The target is a DUF559 domain-containing protein from Alphaproteobacteria.

Target sequence: MRGIRLIETRRARGLRRDATGAERILWQKLKGRSLSGFKFVRQEPIGPYIADFVCRDAKLIVEIDGATHSSDEEIAADNRRTEFLDKHGFRVIRFINEAVFESVDGVLQIILTKLQS

Starting minibinder sequence: QLSPRDQLVKEAKEKAKKEADAAKSYAEKVEIYSRLLDFFAFNRFSSPYARKVRLEAIKRKVDAIRKANQ

Predicted starting complex, target first:
């Protein structure tokens, strides 16, 4: 039991650290109105959900996907979340963490293009 | 051998490639890759294969944006 829990805990920590690392890199580029003066807030409540990054003025949510396989239950829950956000006028764009690690400038260009449309 | 979900990723990538090869402007390529990436995000394609394809699509979208702005 302890070995199985330890392995799962290390895997879970690894996945959280990868996503946290990508989130931290992207936040350094978004905070303080650094992307063309747009205000982003992180870990922001929107209804019953928490968004990774949101620019409320543009109704744009930016999310970092972790490196995991989704179960049917996780997919269904994510669909309900997406429907809620769409219903409330939010546009959601998602990036895998590798995109942030390998091409943060490209990620920012995509975000900026979306902000200005 | 690809799982059924990875096969969907491959098919979407190949469709987008055909459309991009036929595109007449870089702005059109931007829209093609935007729709592809939206498809991957909304359907939660997150396998190792899917992540590789998504990363490539992001790079192609960025390249098209930069070229459209030249």

All structures here are computed, and the effect of each swap is inferred from a model's assessment of the interface, not measured.

Design 1 makes the swap Lys61Glu in the binder's third helix, where the lysine rests against target Ile110. How does it compare with the starting binder, which is the current lead?

Result: It probably underperforms by a wide margin, and the model cannot place it reliably on the target. Glutamate shortens the side chain and reverses its charge, and either change might matter.

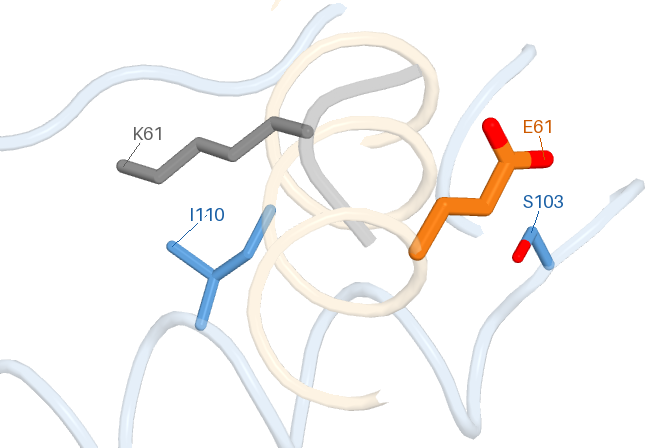
Lys61Glu is laid onto the earlier pose near target Ser103 and Ile110, with the old side chain gray, the new one orange and target residues blue. These views use one predicted model apiece and draw its polar contacts as dashes; the discussion ignores those that don't recur across predictions.

Design 2 tries Arg51Lys, also in the third helix. The arginine touches target Ala67, Ile96 and Glu98, forming a salt bridge with the glutamate. Does the swap help or harm binding?

Result: It harms predicted binding badly, leaving no dependable bound structure. Lysine keeps the positive charge, so arginine's longer reach or its flat, hydrogen-bonding guanidinium group may be what counts.

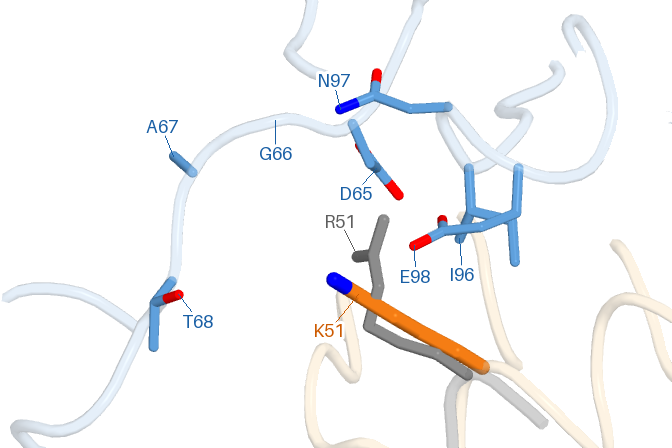
Arg51Lys is shown with target residues including Ala67, Ile96 and Glu98.

Design 3 carries Arg54Ile, replacing a third-helix arginine that forms a salt bridge with target Asp65 and lies against target Ile96. Does this disrupt association?

Result: Yes, predicted association is severely disrupted, and the binder's position becomes uncertain. Isoleucine cannot form the salt bridge, and the rest of this particular binder may hold too loosely to spare it.

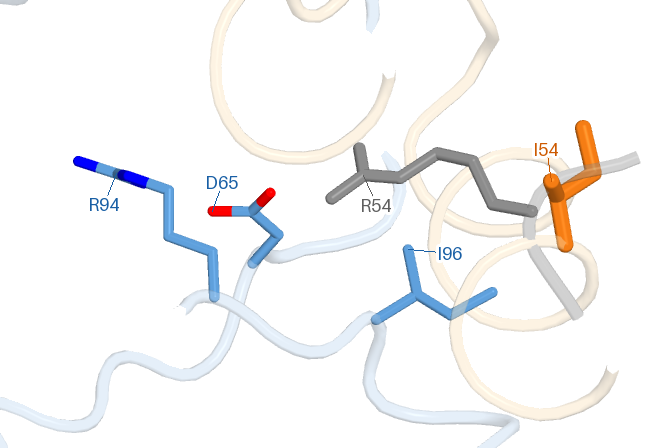
Arg54Ile is overlaid on the earlier pose beside target Asp65, Arg94 and Ile96.

Design 4 makes Arg44Leu in the loop before the binder's third helix. The arginine pairs with target Asp65 and Asp78 and touches Ile75, but also sits near the like charge of target Arg94. Is binding stronger or weaker?

Result: Much weaker, the model predicts, and no convincing complex emerges. Losing the pairing with the aspartates probably costs more than is gained by easing any repulsion from Arg94.

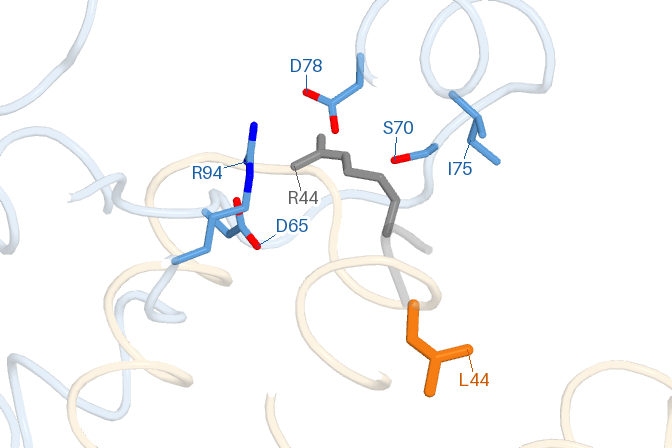
Arg44Leu is superimposed on the earlier pose among target Asp65, Ile75, Asp78 and Arg94.

Design 5 introduces Arg5Ala in the binder's first helix, where the arginine only grazes target Ile75. How does it measure up to the current lead?

Result: It probably outperforms it, and becomes the current lead. Ala5 makes no lasting contact with the target, and binder Ala41 loses its contact with target Arg94, so the contacts do not explain the gain. Alanine may simply favor the helix or remove a flexible charge that contributes little.

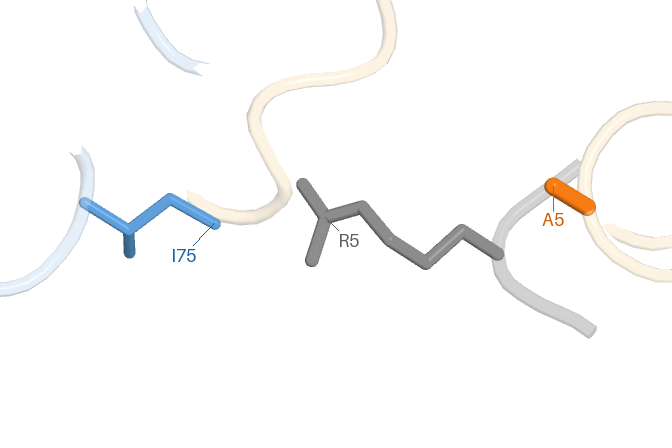
Arg5Ala is shown beside target Ile75.

Design 6 adds Arg51Tyr to the current lead, in which Arg51 touches target Ile96 and makes a salt bridge with target Glu98. Is that a help or a harm?

Result: A large predicted harm, with no trustworthy placement of the binder. Tyrosine offers a flat surface and a hydrogen bond but no charge. Together with the lysine result, this suggests that the site needs both arginine's shape and its charge.

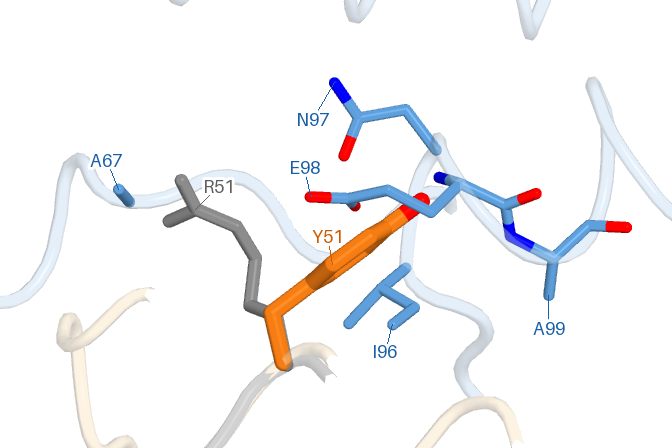
Arg51Tyr is laid onto the earlier pose near target Ile96, Asn97 and Glu98.

Design 7 tests Val62Trp in the third helix, where the valine fits against Gly106 and Ile110 of a target helix. Does the swap disturb association?

Result: Yes, heavily in the prediction, which settles on no clear binding mode. Glycine lets a neighboring helix come very close, and tryptophan is probably too bulky for the space that valine fills.

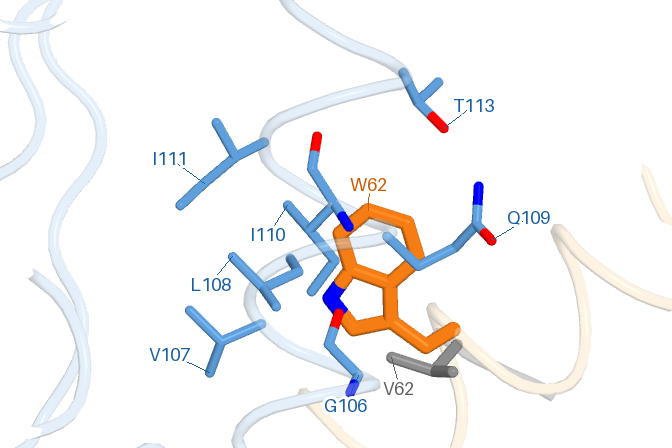
Val62Trp is overlaid on the earlier pose along the target segment containing Gly106, Gln109 and Ile110.

Design 8 makes Lys61Arg, changing the binder lysine that leans on target Ile110. Which word fits its binding, stronger or weaker?

Result: Weaker, by a large predicted margin, and the modelled arrangement is unreliable. The charge is preserved, so charge alone cannot account for the preference. Lysine's slender hydrocarbon stem may suit Ile110 particularly well, though the contacts do not establish this.

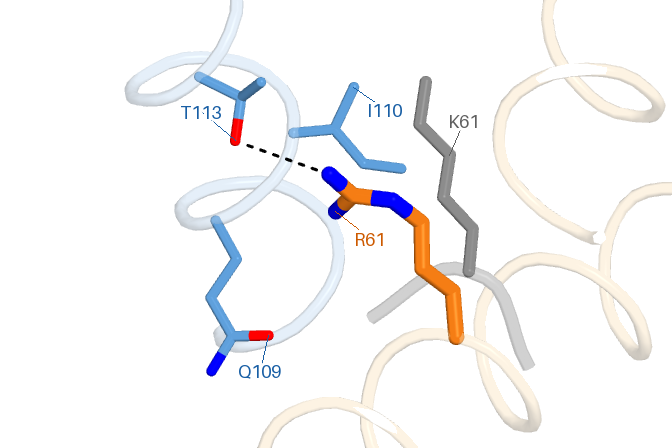
Lys61Arg is shown with target Gln109, Ile110 and Thr113.

Design 9 carries Arg66Lys near the end of the third helix, where the arginine brushes target Asp105, Gly106 and Gln109. How does it fare against the current lead?

Result: It probably underperforms and is set aside. Lys66 does settle against Gln109, but a firmer local contact need not improve the whole interface. Arginine's reach toward the acidic Asp105 might be useful even without a steady salt bridge.

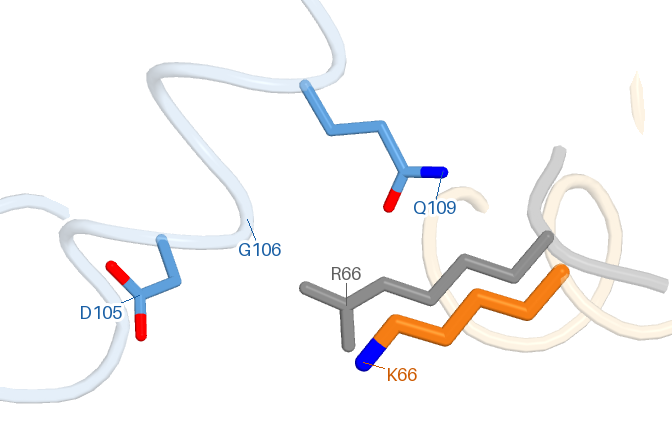
Arg66Lys is shown facing target Asp105, Gly106 and Gln109.

Design 10 tries Arg66His on the same binder arginine, with its light contacts to target Asp105, Gly106 and Gln109. Does it help or hurt?

Result: It hurts predicted binding greatly, and the model loses confidence in the complex. Histidine is shorter and mostly neutral. The order of arginine, then lysine, then histidine suggests that length and positive charge both count at this edge.

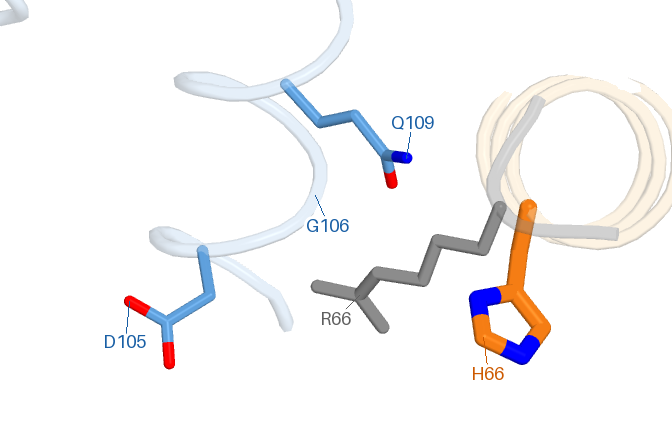
Arg66His is shown near target Asp105, Gly106 and Gln109.

Design 11 introduces Leu55Ile in the third helix, where the leucine lies across target Glu98, Ala99 and Glu102. Is association disrupted?

Result: Yes, the predicted loss is large, and no well-defined docking remains. The two side chains are isomers, so shape is the likely issue. Isoleucine branches next to the backbone, which may spoil the fit and is somewhat less favorable in a helix.

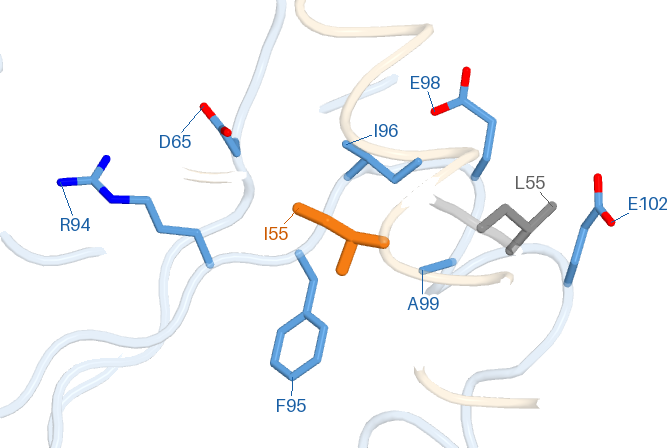
Leu55Ile is superimposed on the earlier pose near target Ile96, Glu98, Ala99 and Glu102.

Design 12 makes Arg54Asn. In the current lead, Arg54 still pairs with target Asp65 and touches target Ile96. Is binding stronger or weaker?

Result: Far weaker in the model, which cannot say where the binder sits. Asparagine is neutral and short, so it probably replaces neither the salt bridge nor the nonpolar contact with Ile96.

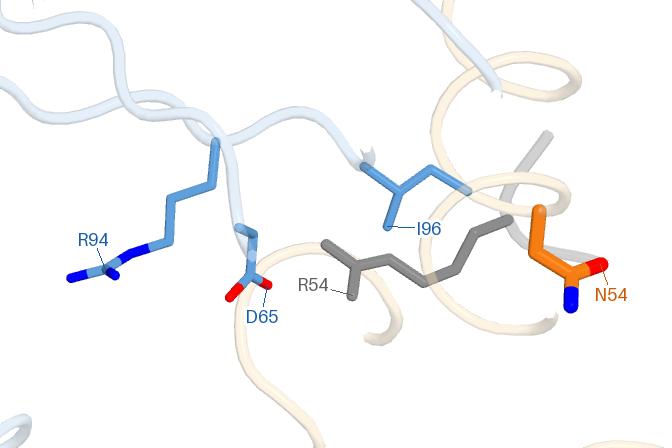
Arg54Asn is laid onto the earlier pose beside target Asp65, Arg94 and Ile96.

Design 13 tests Lys61Trp, putting an aromatic side chain where the binder's lysine meets target Ile110. How does it compare with the current lead?

Result: It probably falls far short, and its bound position is doubtful. A hydrophobic neighbor does not guarantee room for a large ring, and tryptophan may fit here less well than a narrow, flexible chain.

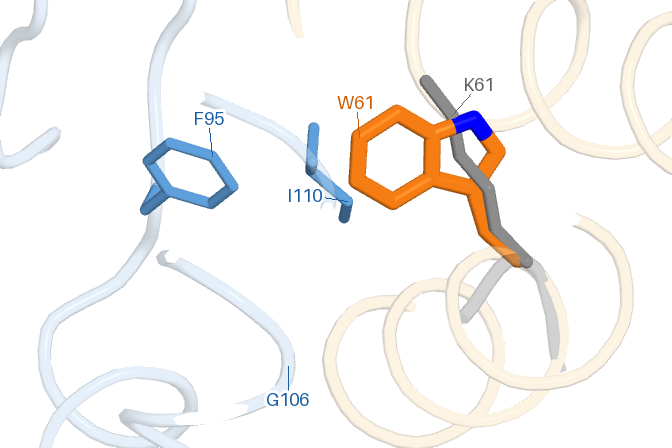
Lys61Trp is overlaid on the earlier pose near target Phe95, Gly106 and Ile110.

Design 14 carries Arg54Ser, replacing the binder arginine that contacts target Asp65 and Ile96. Does it help or harm?

Result: It does serious harm to predicted binding, and no credible complex is found. Like asparagine, serine is small and polar, and it probably gives up the salt bridge while leaving Ile96 poorly covered.

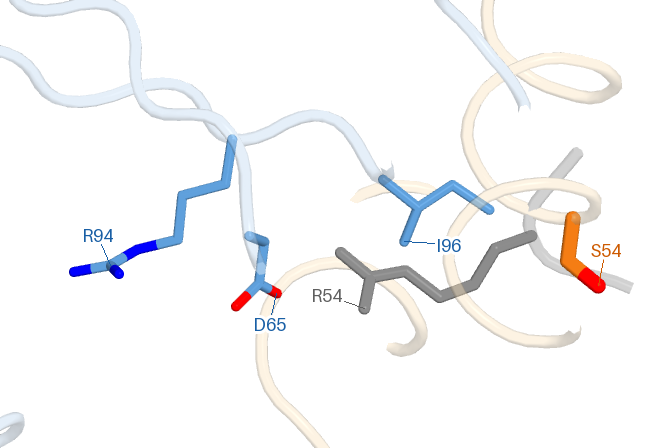
Arg54Ser is superimposed on the earlier pose beside target Asp65, Arg94 and Ile96.

Design 15 introduces Ile58Phe midway along the third helix, where the isoleucine touches target Ala99. Does this disrupt association?

Result: No, association is predicted to improve, and Arg5Ala+Ile58Phe becomes the current lead. Phe58 keeps the contact with Ala99 and also reaches target Phe95, Ser103, Gly106, Val107 and Ile110. The ring appears to fill a largely hydrophobic pocket that isoleucine leaves partly empty.

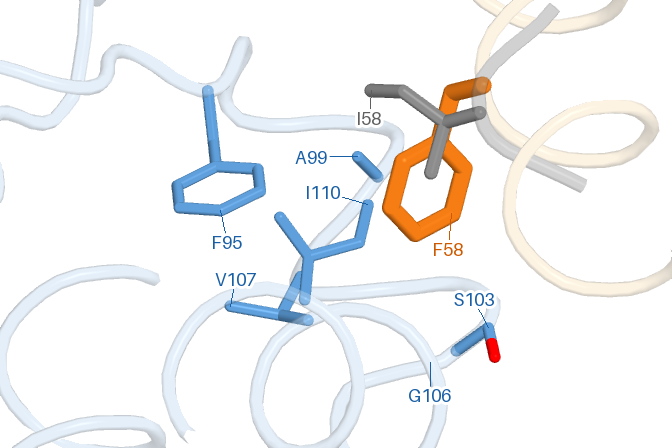
Ile58Phe is shown among target Phe95, Ala99, Ser103, Gly106, Val107 and Ile110.

Design 16 adds Arg51Ile to this lead, in which Arg51 forms a salt bridge with target Glu98. Is binding stronger or weaker?

Result: Much weaker by prediction, with no secure placement on the target. Isoleucine has neither the charge nor the reach to pair with Glu98, and Phe58 apparently cannot make up for that.

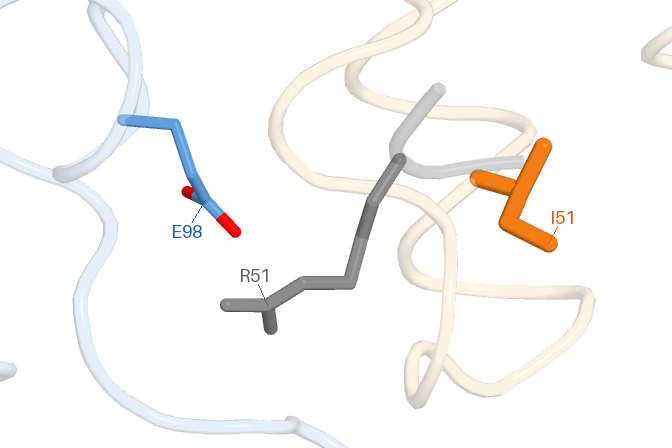
Arg51Ile is laid onto the earlier pose beside target Glu98.

Design 17 repeats Lys61Glu, now alongside Ala5 and Phe58, with the lysine still resting on target Ile110. How does it stand against the current lead?

Result: It probably underperforms by a long way. Glu61 still touches Ile110, but the binder shifts on the target, and binder Lys59 gains a contact with target Glu102. Merely touching Ile110 seems insufficient, and lysine's charge and shape together may help keep the helix in position.

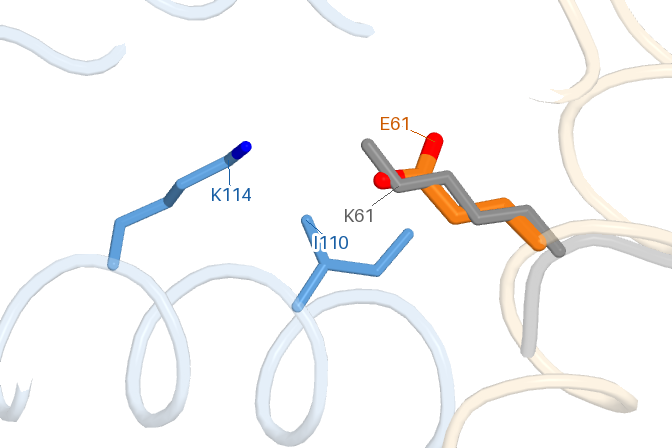
Lys61Glu is shown with target Ile110 and Lys114.

Design 18 repeats Arg54Ile, also alongside Ala5 and Phe58. The arginine still pairs with target Asp65 and lies against target Ile96. Does the swap help or harm?

Result: It helps predicted binding, and Arg5Ala+Arg54Ile+Ile58Phe becomes the current lead. Ile54 gives up the salt bridge but keeps the contact with Ile96, while binder Leu55 gains a contact with target Glu102.

The same swap fares very poorly in design 3, so context matters. Phe58, one helical turn away, may anchor the binder well enough that a hydrophobic partner for Ile96 is now worth more than the salt bridge. However, Ala5 also differs from design 3, so the reversal cannot be assigned to Phe58 alone.

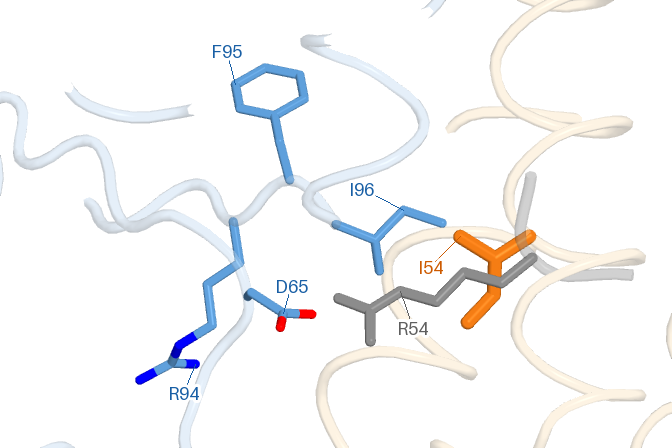
Arg54Ile is shown with target Asp65, Arg94, Phe95 and Ile96.

Design 19 makes Phe42Lys in the binder's second helix. The phenylalanine touches target Thr82 in the starting binder but has no persistent target contact in the current lead. Is association disrupted?

Result: No, predicted association is about the same, and the current lead stays. Lys42 makes no lasting contact either, which probably explains why such a large change in chemistry matters so little.

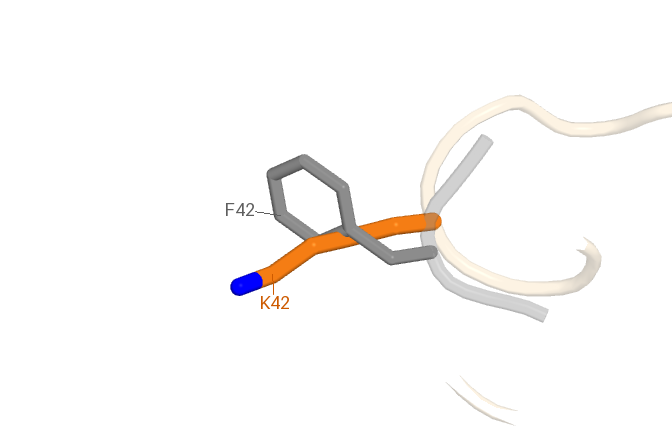
Phe42Lys is shown with no target residue close enough to be drawn.

The best design overall is design 18, Arg5Ala+Arg54Ile+Ile58Phe. It is predicted to bind far better than the starting binder, and its interface is modelled with confidence.

Final sequence: QLSPADQLVKEAKEKAKKEADAAKSYAEKVEIYSRLLDFFAFNRFSSPYARKVILEAFKRKVDAIRKANQ

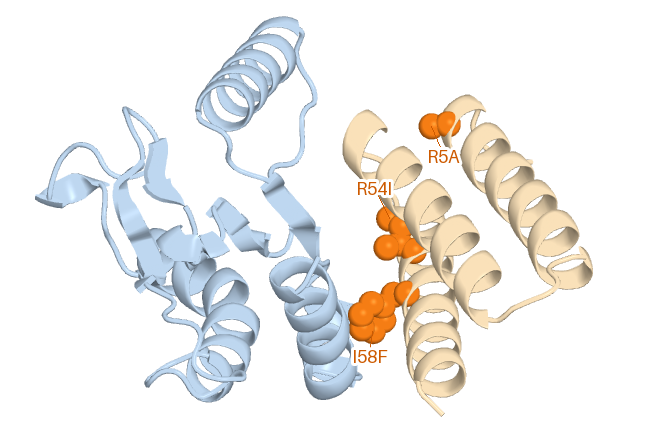
The final complex is shown with the target pale blue, the binder pale orange and the side chains changed by Arg5Ala+Arg54Ile+Ile58Phe as orange spheres.

For this target, the predictions favor a binder whose third helix presents a closely fitted hydrophobic face. Phenylalanine at binder position 58 fills the pocket around target Phe95, Ala99, Val107 and Ile110. Leu55 lies over target Glu98, Ala99 and Glu102, and the compact Val62 fits against target Gly106 and Ile110. Isoleucine at 54 suits target Ile96, but is favored only with Ala5 and Phe58 present. In the earlier binders, arginine does best there.

Around that face, the predictions favor particular positive side chains. Binder Arg44 pairs with target Asp78, hydrogen-bonds to Thr82 and touches His69, while binder Arg51 pairs with target Glu98. Lysine is preferred at binder position 61, beside target Ile110, and arginine at 66. Binder Lys59 forms a salt bridge with target Glu102, though no swap tests its importance. Away from steady contact, alanine is favored at 5, and position 42 accepts lysine.

The predictions argue against tryptophan at 61 or 62, glutamate at 61, small polar residues at 54, and giving up the arginine at 44 or 51. They also warn against assuming that a conservative swap is safe, since Arg51Lys, Lys61Arg and Leu55Ile each carry a large predicted cost.